# Designing a minibinder against PmgM

The site on PmgM posed a problem of mixed chemistry. Leucines, prolines and aromatic rings lay among charged and polar side chains, many of them on loops. A binder had to cover the nonpolar parts without burying a charge or a hydrogen-bonding group that lacked a partner.

Target sequence: MSSEPQSMTAAEYRAETETEEDIHRAVVEWADRQAQTHPALELLFHVPNGGSRHLAEAVKLKAMGTRQGVPDLLLPVPRGDKIGLALELKSASGRLRPKQAWWLRELRSSGWAVAVAYTFSEARKVLTRYINADGFGQSLDLSNAKEPGHV

Starting minibinder, 77 residues: MSVKEEIISEVEKVVEEIESGKDISKDEIIERLARVFSKSGSREDAFIFRFAVTIIKDYPKEETADFLKKLLRYLKA

A model of the two together, with the target as the first chain:
Amino acid sequence: MSSEPQSMTAAEYRAETETEEDIHRAVVEWADRQAQTHPALELLFHVPNGGSRHLAEAVKLKAMGTRQGVPDLLLPVPRGDKIGLALELKSASGRLRPKQAWWLRELRSSGWAVAVAYTFSEARKVLTRYINADGFGQSLDLSNAKEPGHV
Amino acid sequence: MSVKEEIISEVEKVVEEIESGKDISKDEIIERLARVFSKSGSREDAFIFRFAVTIIKDYPKEETADFLKKLLRYLKA
């Protein structure tokens, strides 16, 4: 029989089909459970609404100065040639806003791995691939972002 | 004492001071952590420190303590 539903909690299943907030909650809960075996996930940081002005300054983005559009999740643990992972979460119908797309591009050019996830399963796969990146001789290109629909 | 142990010890002290209600400023926390992290030649430690500074600046000290406890679990793993 199908093994896929049995590998998810009920909350994780709902996050596959529901709002961006549901996806956020499922990622937090999953990462908390996985941190015992993947300590890097202890440092997965959820950026609040309104962003982080000081983060922009700390990662060489001072001139931008804006709190708006900072990715939802930041993992400041280096893997391979990347200094951290920035992950934006969207509902299945969501699109990157211009400021979000701009932040992801700036972080990527500053040495971050960047990605956009539209389901919990996508977010889990991105995080798992990043924390397990071995040697970083492999390209860690997570550019599955959809372009903003109205831009 | 190794550099990692010095970092862990100082982070533990900062957490204890915050949770005990001591009047310790964000600038003092940053300076104390800078002193121990600067002893590391690790690129990872340098970046983790810069990220911690961001958290300290953007959040109340109580939420900073929660992050620092997570950092301790990471460092001790």
């Amino acid at each position: 029989m199908s093994s896929e539903p049995q590998s998810m909690t009920a909350a994780e299943y709902r996050a596959e089909t529901e709002t961006e907030e549901d996806i956020h909650r499922a990622v937090v809960e999953w990462a908390d459970r996985q941190a015992q075996t993947h300590p890097a996930l202890e440092l997965l940081f959820h950026v609040p609404n309104g962003g982080s002005r000081h983060l922009a300054e700390a990662v060489k983005l001072k001139a931008m100065g804006t709190r708006q559009g900072v990715p939802d999740l930041l993992l400041p643990v280096p893997r391979g040639d990347k200094i951290g992972l920035a992950l934006e979460l969207k509902s299945a119908s969501g699109r990157l806003r211009p400021k979000q797309a701009w932040w992801l591009r700036e972080l990527r050019s500053s040495g971050w791995a960047v990605a956009v996830a539209y389901t919990f399963s996508e977010a889990r796969k991105v995080l798992t691939r990043y924390i397990n990146a071995d040697g970083f001789g492999q390209s860690l290109d997570l550019s599955n972002a959809k372009e903003p629909g109205h831009v | 004492m190794s550099v990692k142990e010095e970092i862990i010890s100082e982070v533990e002290k900062v957490v204890e001071e915050i949770e005990s209600g001591k009047d310790i400023s964000k600038d003092e926390i940053i300076e104390r952590l800078a002193r121990v992290f600067s002893k590391s030649g690790s690129r990872e430690d340098a970046f983790i420190f810069r990220f911690a500074v961001t958290i300290i600046k953007d959040y109340p000290k109580e939420e900073t303590a929660d992050f620092l406890k997570k950092l301790l679990r990471y460092l001790k793993a």

Every structure below was modelled, and every gain, loss or tie was a computed estimate rather than a measurement. The starting binder faced the target mainly through helix 3, helix 4 and the loop between them. Each mutant was made from the running best, initially the starting design, and compared with it. All mutations were in the binder.

## 1. T54I and K57Q

Both mutations fell in helix 3, where Thr54 rested against target His54 and Leu55, and Lys57 against target His54. The mutant scored about level with the running best and was not kept. Neither Ile54 nor Gln57 held a steady contact with the target, suggesting that the original contacts had contributed little.

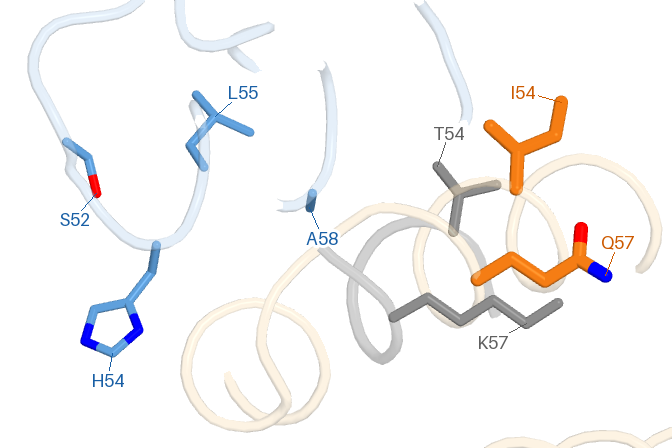
Close-up of T54I and K57Q near target His54 and Leu55, with old side chains in gray, new ones in orange and target residues in blue. Here and below, any dashes link polar atoms that lie close in one sampled model; the description keeps to bonds found in a majority of the models.

## 2. R43K and R73Q

Binder Arg43, in helix 3, only grazed target Ile83, while Arg73, in helix 4, formed a salt bridge with target Glu42. With lysine and glutamine in their places, the design scored below the running best and could not be placed confidently on the target. Neutral glutamine cannot form a salt bridge, a plausible cause, although the change at position 43 may also have mattered.

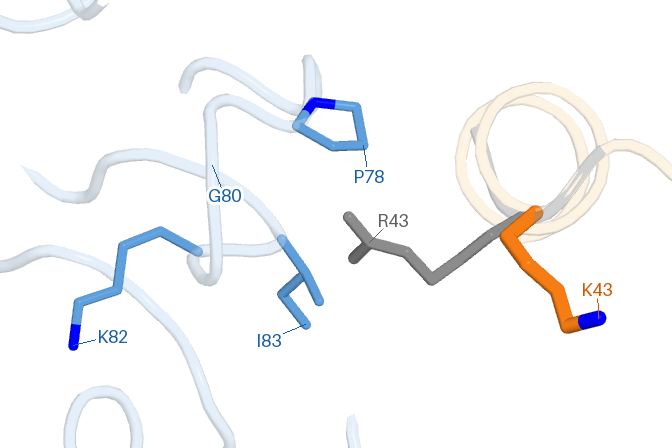
Close-up of R43K with target Pro78, Gly80, Lys82 and Ile83.

## 3. I55Y and K57S

Tyrosine replaced binder Ile55, which lay against target Phe45, and serine replaced Lys57, which touched target His54. This pair scored below the running best, and its modelled position was unreliable. Since the lysine's contact had seemed dispensable in mutant 1, the bulky tyrosine was the likelier problem.

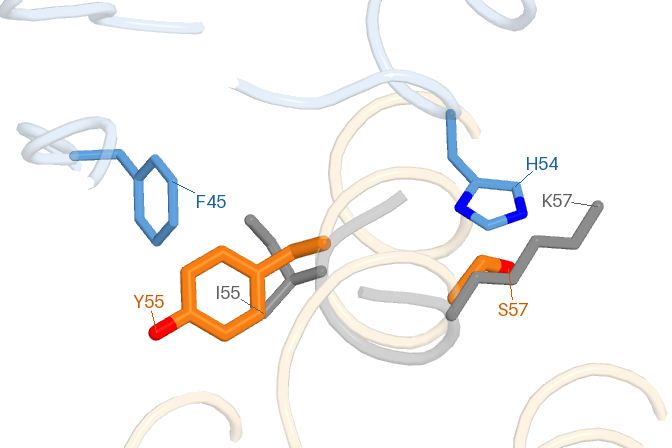
Close-up of I55Y and K57S with target Phe45 and His54.

## 4. K70F and A77V

Lys70 in helix 4 lay along target Glu42, and the binder's terminal Ala77 touched target Pro39. Enlarging both to hydrophobic residues gave a mutant that scored below the running best, with no trustworthy arrangement of the complex. Phenylalanine may have been a poor neighbor for the glutamate, or valine too large beside the proline.

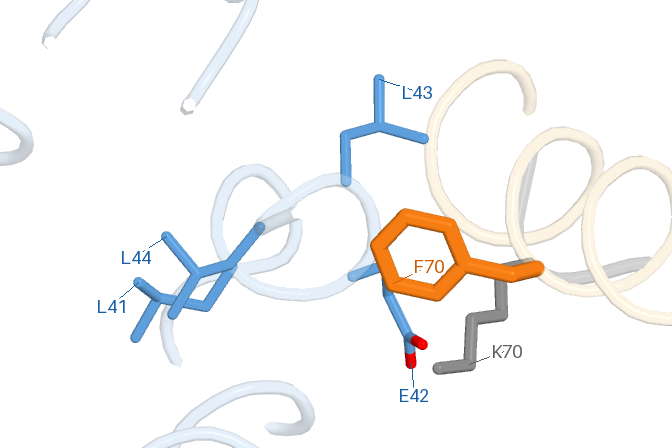
Close-up of K70F with target Leu41, Glu42, Leu43 and Leu44.

## 5. I55L and K70P

Binder Ile55, against target Phe45, became its isomer leucine, and Lys70, against target Glu42, became proline. The result scored below the running best and left the docking uncertain. Proline lacks the backbone NH that a helix uses for hydrogen bonding, so it may have distorted helix 4. The leucine could not be judged separately.

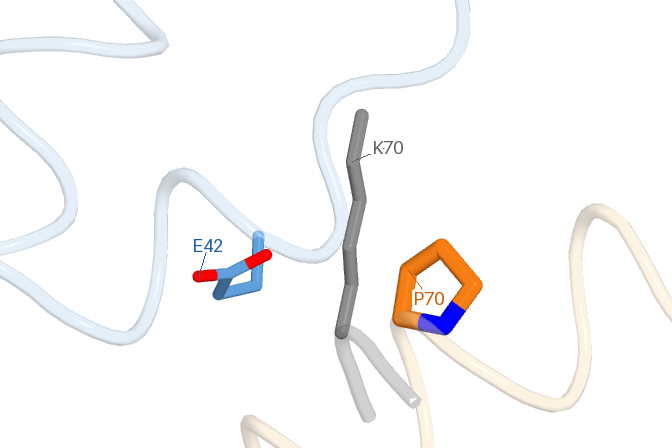
Close-up of K70P with target Glu42.

## 6. F47M and Y59F

Binder Phe47, in helix 3, sat against target Pro76, Ile83 and Trp112. Tyr59, in the following loop, met target Phe45 and Pro48. The mutant scored above the starting design and became the running best, carrying both mutations forward.

Met47 and Phe59 kept the same partners as their predecessors, so the contacts alone did not explain the gain. Flexible methionine may have fitted more easily than a rigid ring, or removing the tyrosine hydroxyl may have suited a nonpolar patch.

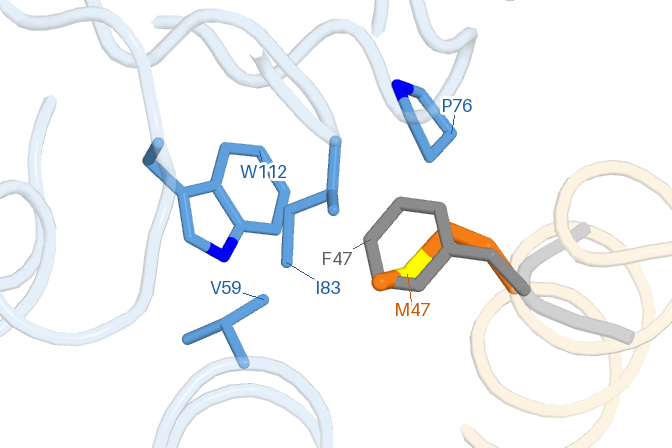
Close-up of F47M with target Val59, Pro76, Ile83 and Trp112.

## 7. F51Y and Y74D

Two aromatic binder residues changed together. Phe51 in helix 3 contacted target Phe45, Leu55, Leu74 and Pro76, while Tyr74 in helix 4 covered target Pro39, Ala40, Leu43 and Val77. The mutant scored far below the running best, and no dependable complex emerged. Both mutations brought polar groups to nonpolar surfaces, where shedding water is costly, and either could have been responsible.

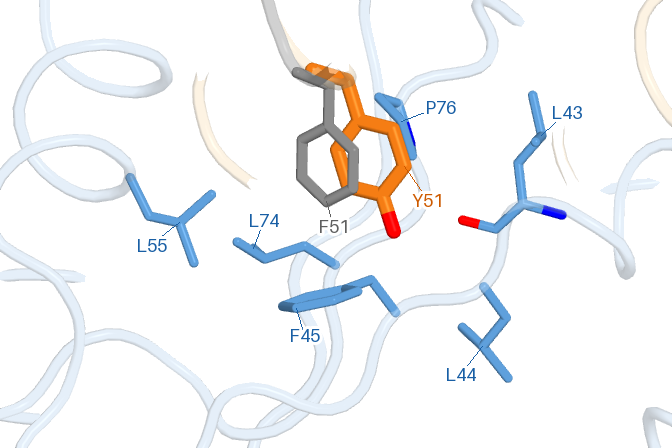
Close-up of F51Y with target Phe45, Leu55, Leu74 and Pro76.

## 8. F67L and L71F

Phe67 and Leu71, one turn apart in the binder's helix 4, both pressed on target Leu43. Exchanging their side chains produced a design that scored far below the running best and had no well-defined placement. The composition was unchanged, so the shape of the surface around this target leucine probably mattered as well as its hydrophobicity.

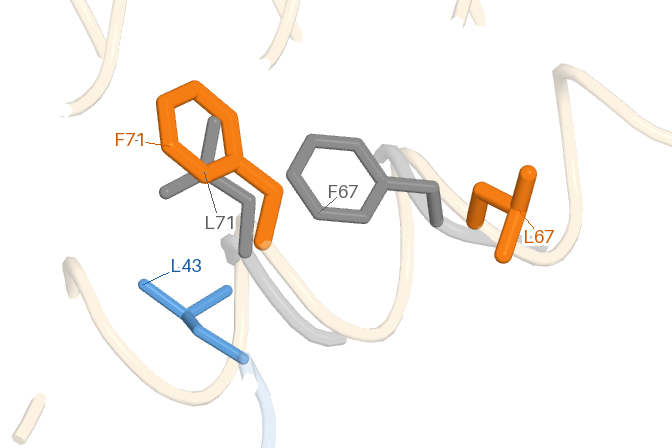
Close-up of F67L and L71F with target Leu43.

## 9. D58N and Y74F

Binder Asp58, at the end of helix 3, had hydrogen-bonded to target Ser52 and His54 in the starting model. Tyr74 lay on target Pro39, Ala40, Leu43 and Val77. Despite the conservative chemistry, the mutant scored far below the running best, and its orientation on the target was in doubt. Asparagine removed a negative charge and phenylalanine a hydroxyl, but this mutant alone could not show which loss mattered.

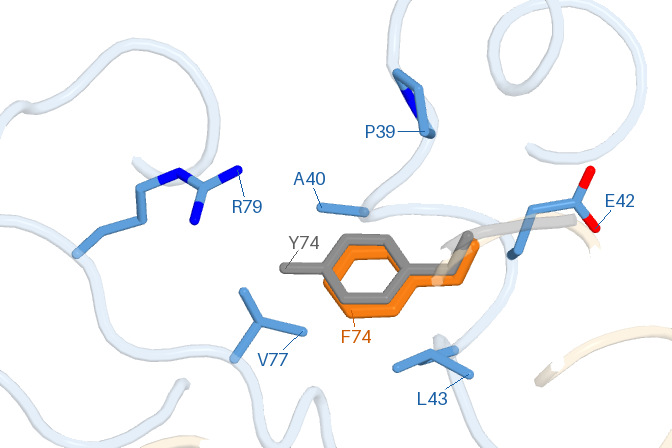
Close-up of Y74F with target Pro39, Ala40, Leu43 and Val77.

## 10. I48E and F67M

Binder Ile48 and Phe67 approached target Leu43 from helices 3 and 4, respectively. With glutamate and methionine there, the design scored far below the running best and yielded no reliable complex. A carboxylate against leucine was the more obvious mismatch, although losing the ring at position 67 may have added to it.

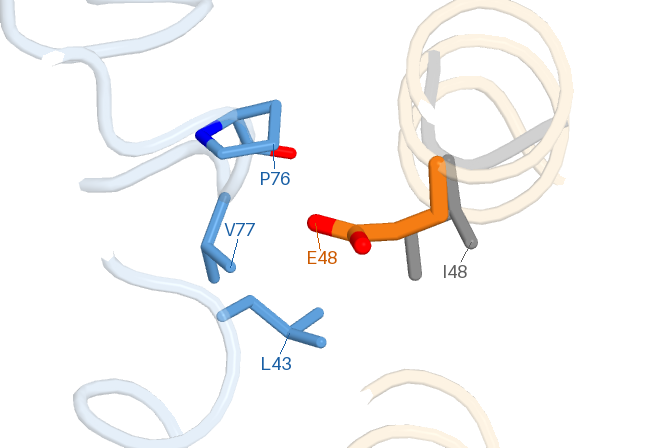
Close-up of I48E with target Leu43, Pro76 and Val77.

## 11. E44W and K70Y

Large aromatics replaced two charged binder residues, Glu44 against target Pro78 and Lys70 against target Glu42. This combination scored far below the running best, without a convincing placement. Rings often stack well on proline, but these may have been too bulky for the available space.

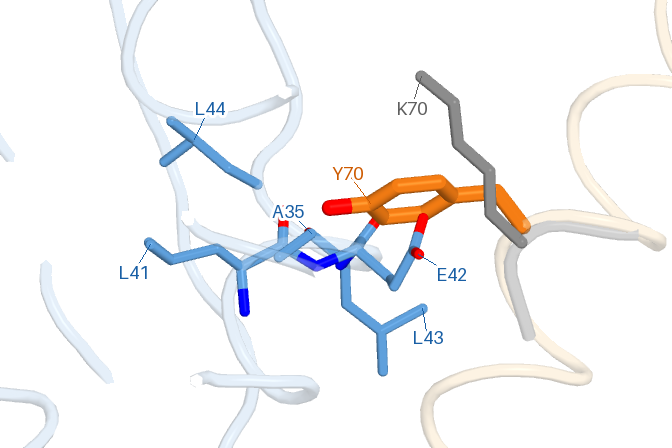
Close-up of K70Y with target Leu41, Glu42 and Leu43.

## 12. I55V and E63V

Binder Ile55 touched target Phe45, whereas Glu63 in helix 4 had no steady partner on the target. The double valine mutant scored above the running best and replaced it.

Val55 kept the contact with target Phe45, and Val63 added another. Exchanging a carboxylate for a small hydrophobic group probably gave that ring a better surround, though the two mutations were not separated. The gain came despite losses elsewhere. Binder Phe51 left target Leu55, binder Tyr74 left target Val77, and binder Thr54 lost a hydrogen bond to the backbone of target His54.

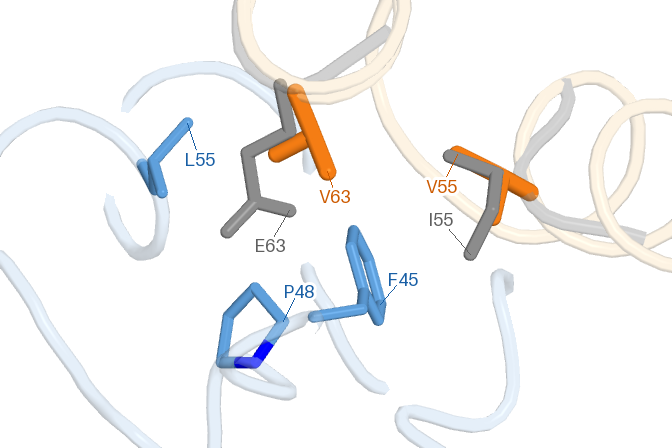
Close-up of I55V and E63V with target Phe45, Pro48 and Leu55.

## 13. R43L and R73Y

Binder Arg43 now rested on target Pro78, and Arg73 retained its salt bridge to target Glu42. Replacing them with leucine and tyrosine gave a mutant that scored far below the running best and could not be docked with confidence. As in mutant 2, both arginines went together, so the result argued for keeping them without apportioning the loss.

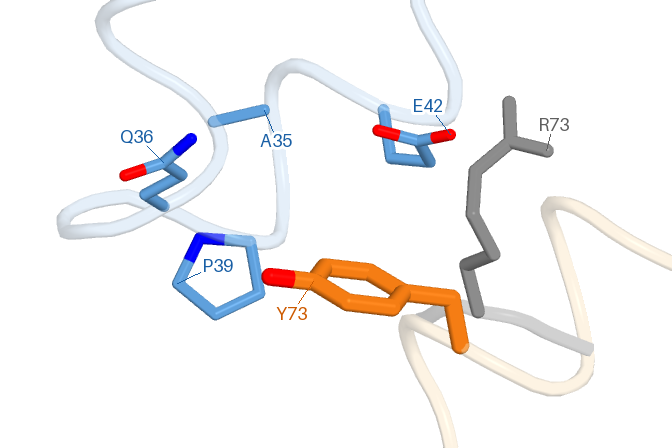
Close-up of R73Y with target Gln36, Pro39 and Glu42.

## 14. M47V

By this stage, binder Met47 contacted only target Pro78. Changed alone to valine, it gave a design that scored above the running best and was carried forward. Val47 touched target Pro76, Pro78 and Ile83. The shorter side chain thus reached more of the target, perhaps because its compact, branched shape let helix 3 settle closer to this loop.

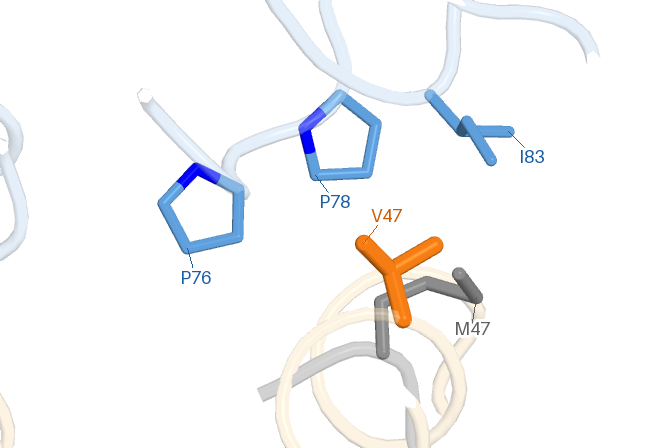
Close-up of M47V with target Pro76, Pro78 and Ile83.

## 15. D45M and T54M

Neither Asp45 nor Thr54, both in the binder's helix 3, had a steady target contact at this point. With methionine at both positions, the mutant scored above the running best and took its place. Met45 still had no steady partner, and Met54 merely brushed target Arg67 and Leu74, which hardly explained the gain. Methionine favors helices more than aspartate or threonine does, so a steadier helix 3 was one possibility.

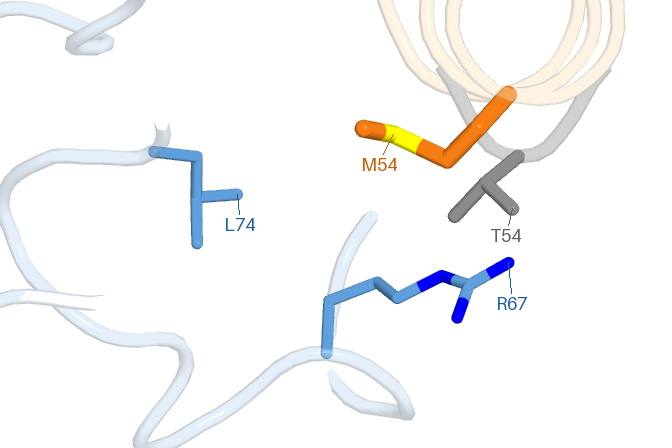
Close-up of T54M with target Arg67 and Leu74.

## 16. I56T

Binder Ile56, in helix 3, made no lasting contact with the target. The threonine mutant scored about the same as the running best and was not adopted. Thr56 also stayed clear of the target. Binder Pro60 gained a contact with target Met64, and binder Phe67 one with target Pro76, but these brought no evident advantage.

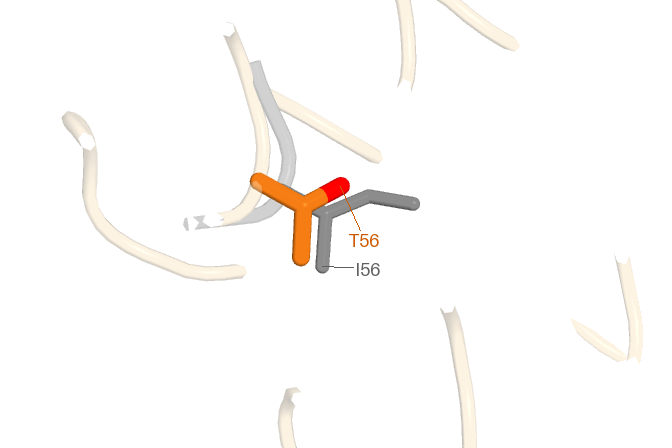
Close-up of I56T, with no target residue near enough to be drawn.

## 17. S20G and Y74F

Binder Ser20, in helix 1, had no steady target contact, while Tyr74 lay on target Pro39, Ala40 and Leu43. The mutant scored on a par with the running best, which was retained. Gly20 gained no partner, and Phe74 kept all of the tyrosine's, so the ring appeared to matter more than the hydroxyl. This pointed to D58N as the likelier cause of the loss in mutant 9, although the background had since changed.

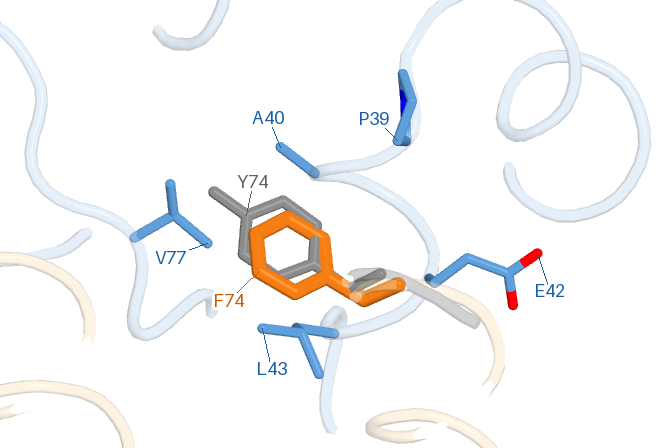
Close-up of Y74F with target Pro39, Ala40, Glu42, Leu43 and Val77.

## 18. R43A and L71F

Binder Arg43 lay on target Pro78 and now also hydrogen-bonded to the backbone of target Gly80 and Lys82. Binder Leu71 contacted target Leu43. Together, the two mutations scored far below the running best.

Ala43 made no steady contact, and binder Val47 lost target Pro76, while Phe71 still touched target Leu43. Losing the arginine's hold on the loop was a likely cause. However, L71F had also been part of the large loss in mutant 8, so a poorly fitting ring could not be excluded.

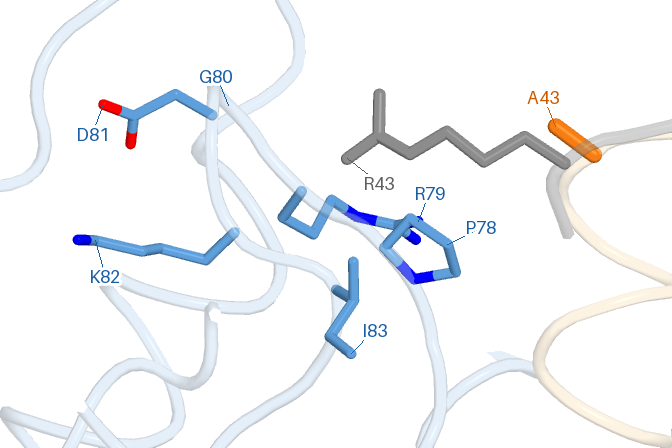
Close-up of R43A with target Pro78, Gly80, Lys82 and Ile83.

## 19. F51Y and D58S

Binder Phe51 sat among target Phe45, Leu74, Pro76 and Trp112, and Asp58 now formed a salt bridge with target Arg67. The mutant scored far below the running best, with no secure placement on the target. Tyrosine probably put a hydroxyl into a nonpolar pocket, and serine could not maintain the charge pair. Each position had featured in an earlier large loss, but neither was ever changed alone.

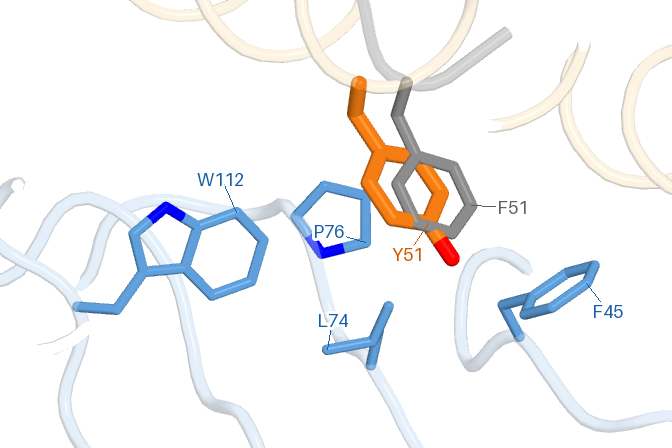
Close-up of F51Y with target Phe45, Leu74, Pro76 and Trp112.

## The best design

Mutant 15 was the best overall. It scored far above the starting design, had a confidently predicted interface, and differed from the start by D45M, F47V, T54M, I55V, Y59F and E63V.

Its sequence: MSVKEEIISEVEKVVEEIESGKDISKDEIIERLARVFSKSGSREMAVIFRFAVMVIKDFPKEVTADFLKKLLRYLKA

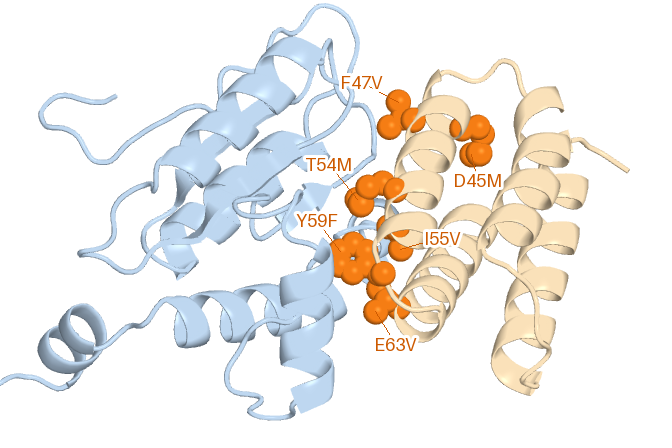
The whole final complex, with the target in pale blue, the binder in pale orange and side chains that differ from the start as orange spheres.

## What the predictions favored at this site

The predictions favored a closely fitted nonpolar center. Binder Phe51 occupied the pocket formed by target Phe45, Leu74, Pro76 and Trp112, while binder Val55, Phe59 and Val63 gathered around target Phe45. Target Leu43 was covered by binder Ile48, Phe67 and Leu71. An aromatic ring at binder position 74, either tyrosine or phenylalanine, suited target Pro39, Ala40 and Leu43. At binder position 47, compact valine was preferred against target Pro76, Pro78 and Ile83, the only gain traced to a single mutation.

Around this center, the favored designs kept specific polar partners: binder Arg43 for the backbone of target Gly80 and Lys82, binder Asp58 for target Arg67, and binder Arg73 for target Glu42. Binder positions 20 and 56 appeared tolerant, as did 54 and 57 in the starting design.

The predictions disfavored mutants that removed those charges, put polar groups at binder positions 48 or 51, rearranged the side chains around target Leu43, or introduced proline into helix 4. Those with large rings at binder positions 44, 55, 70 or 71 also fared poorly. These losses all came from paired mutations, so each warning about an individual position remained an inference.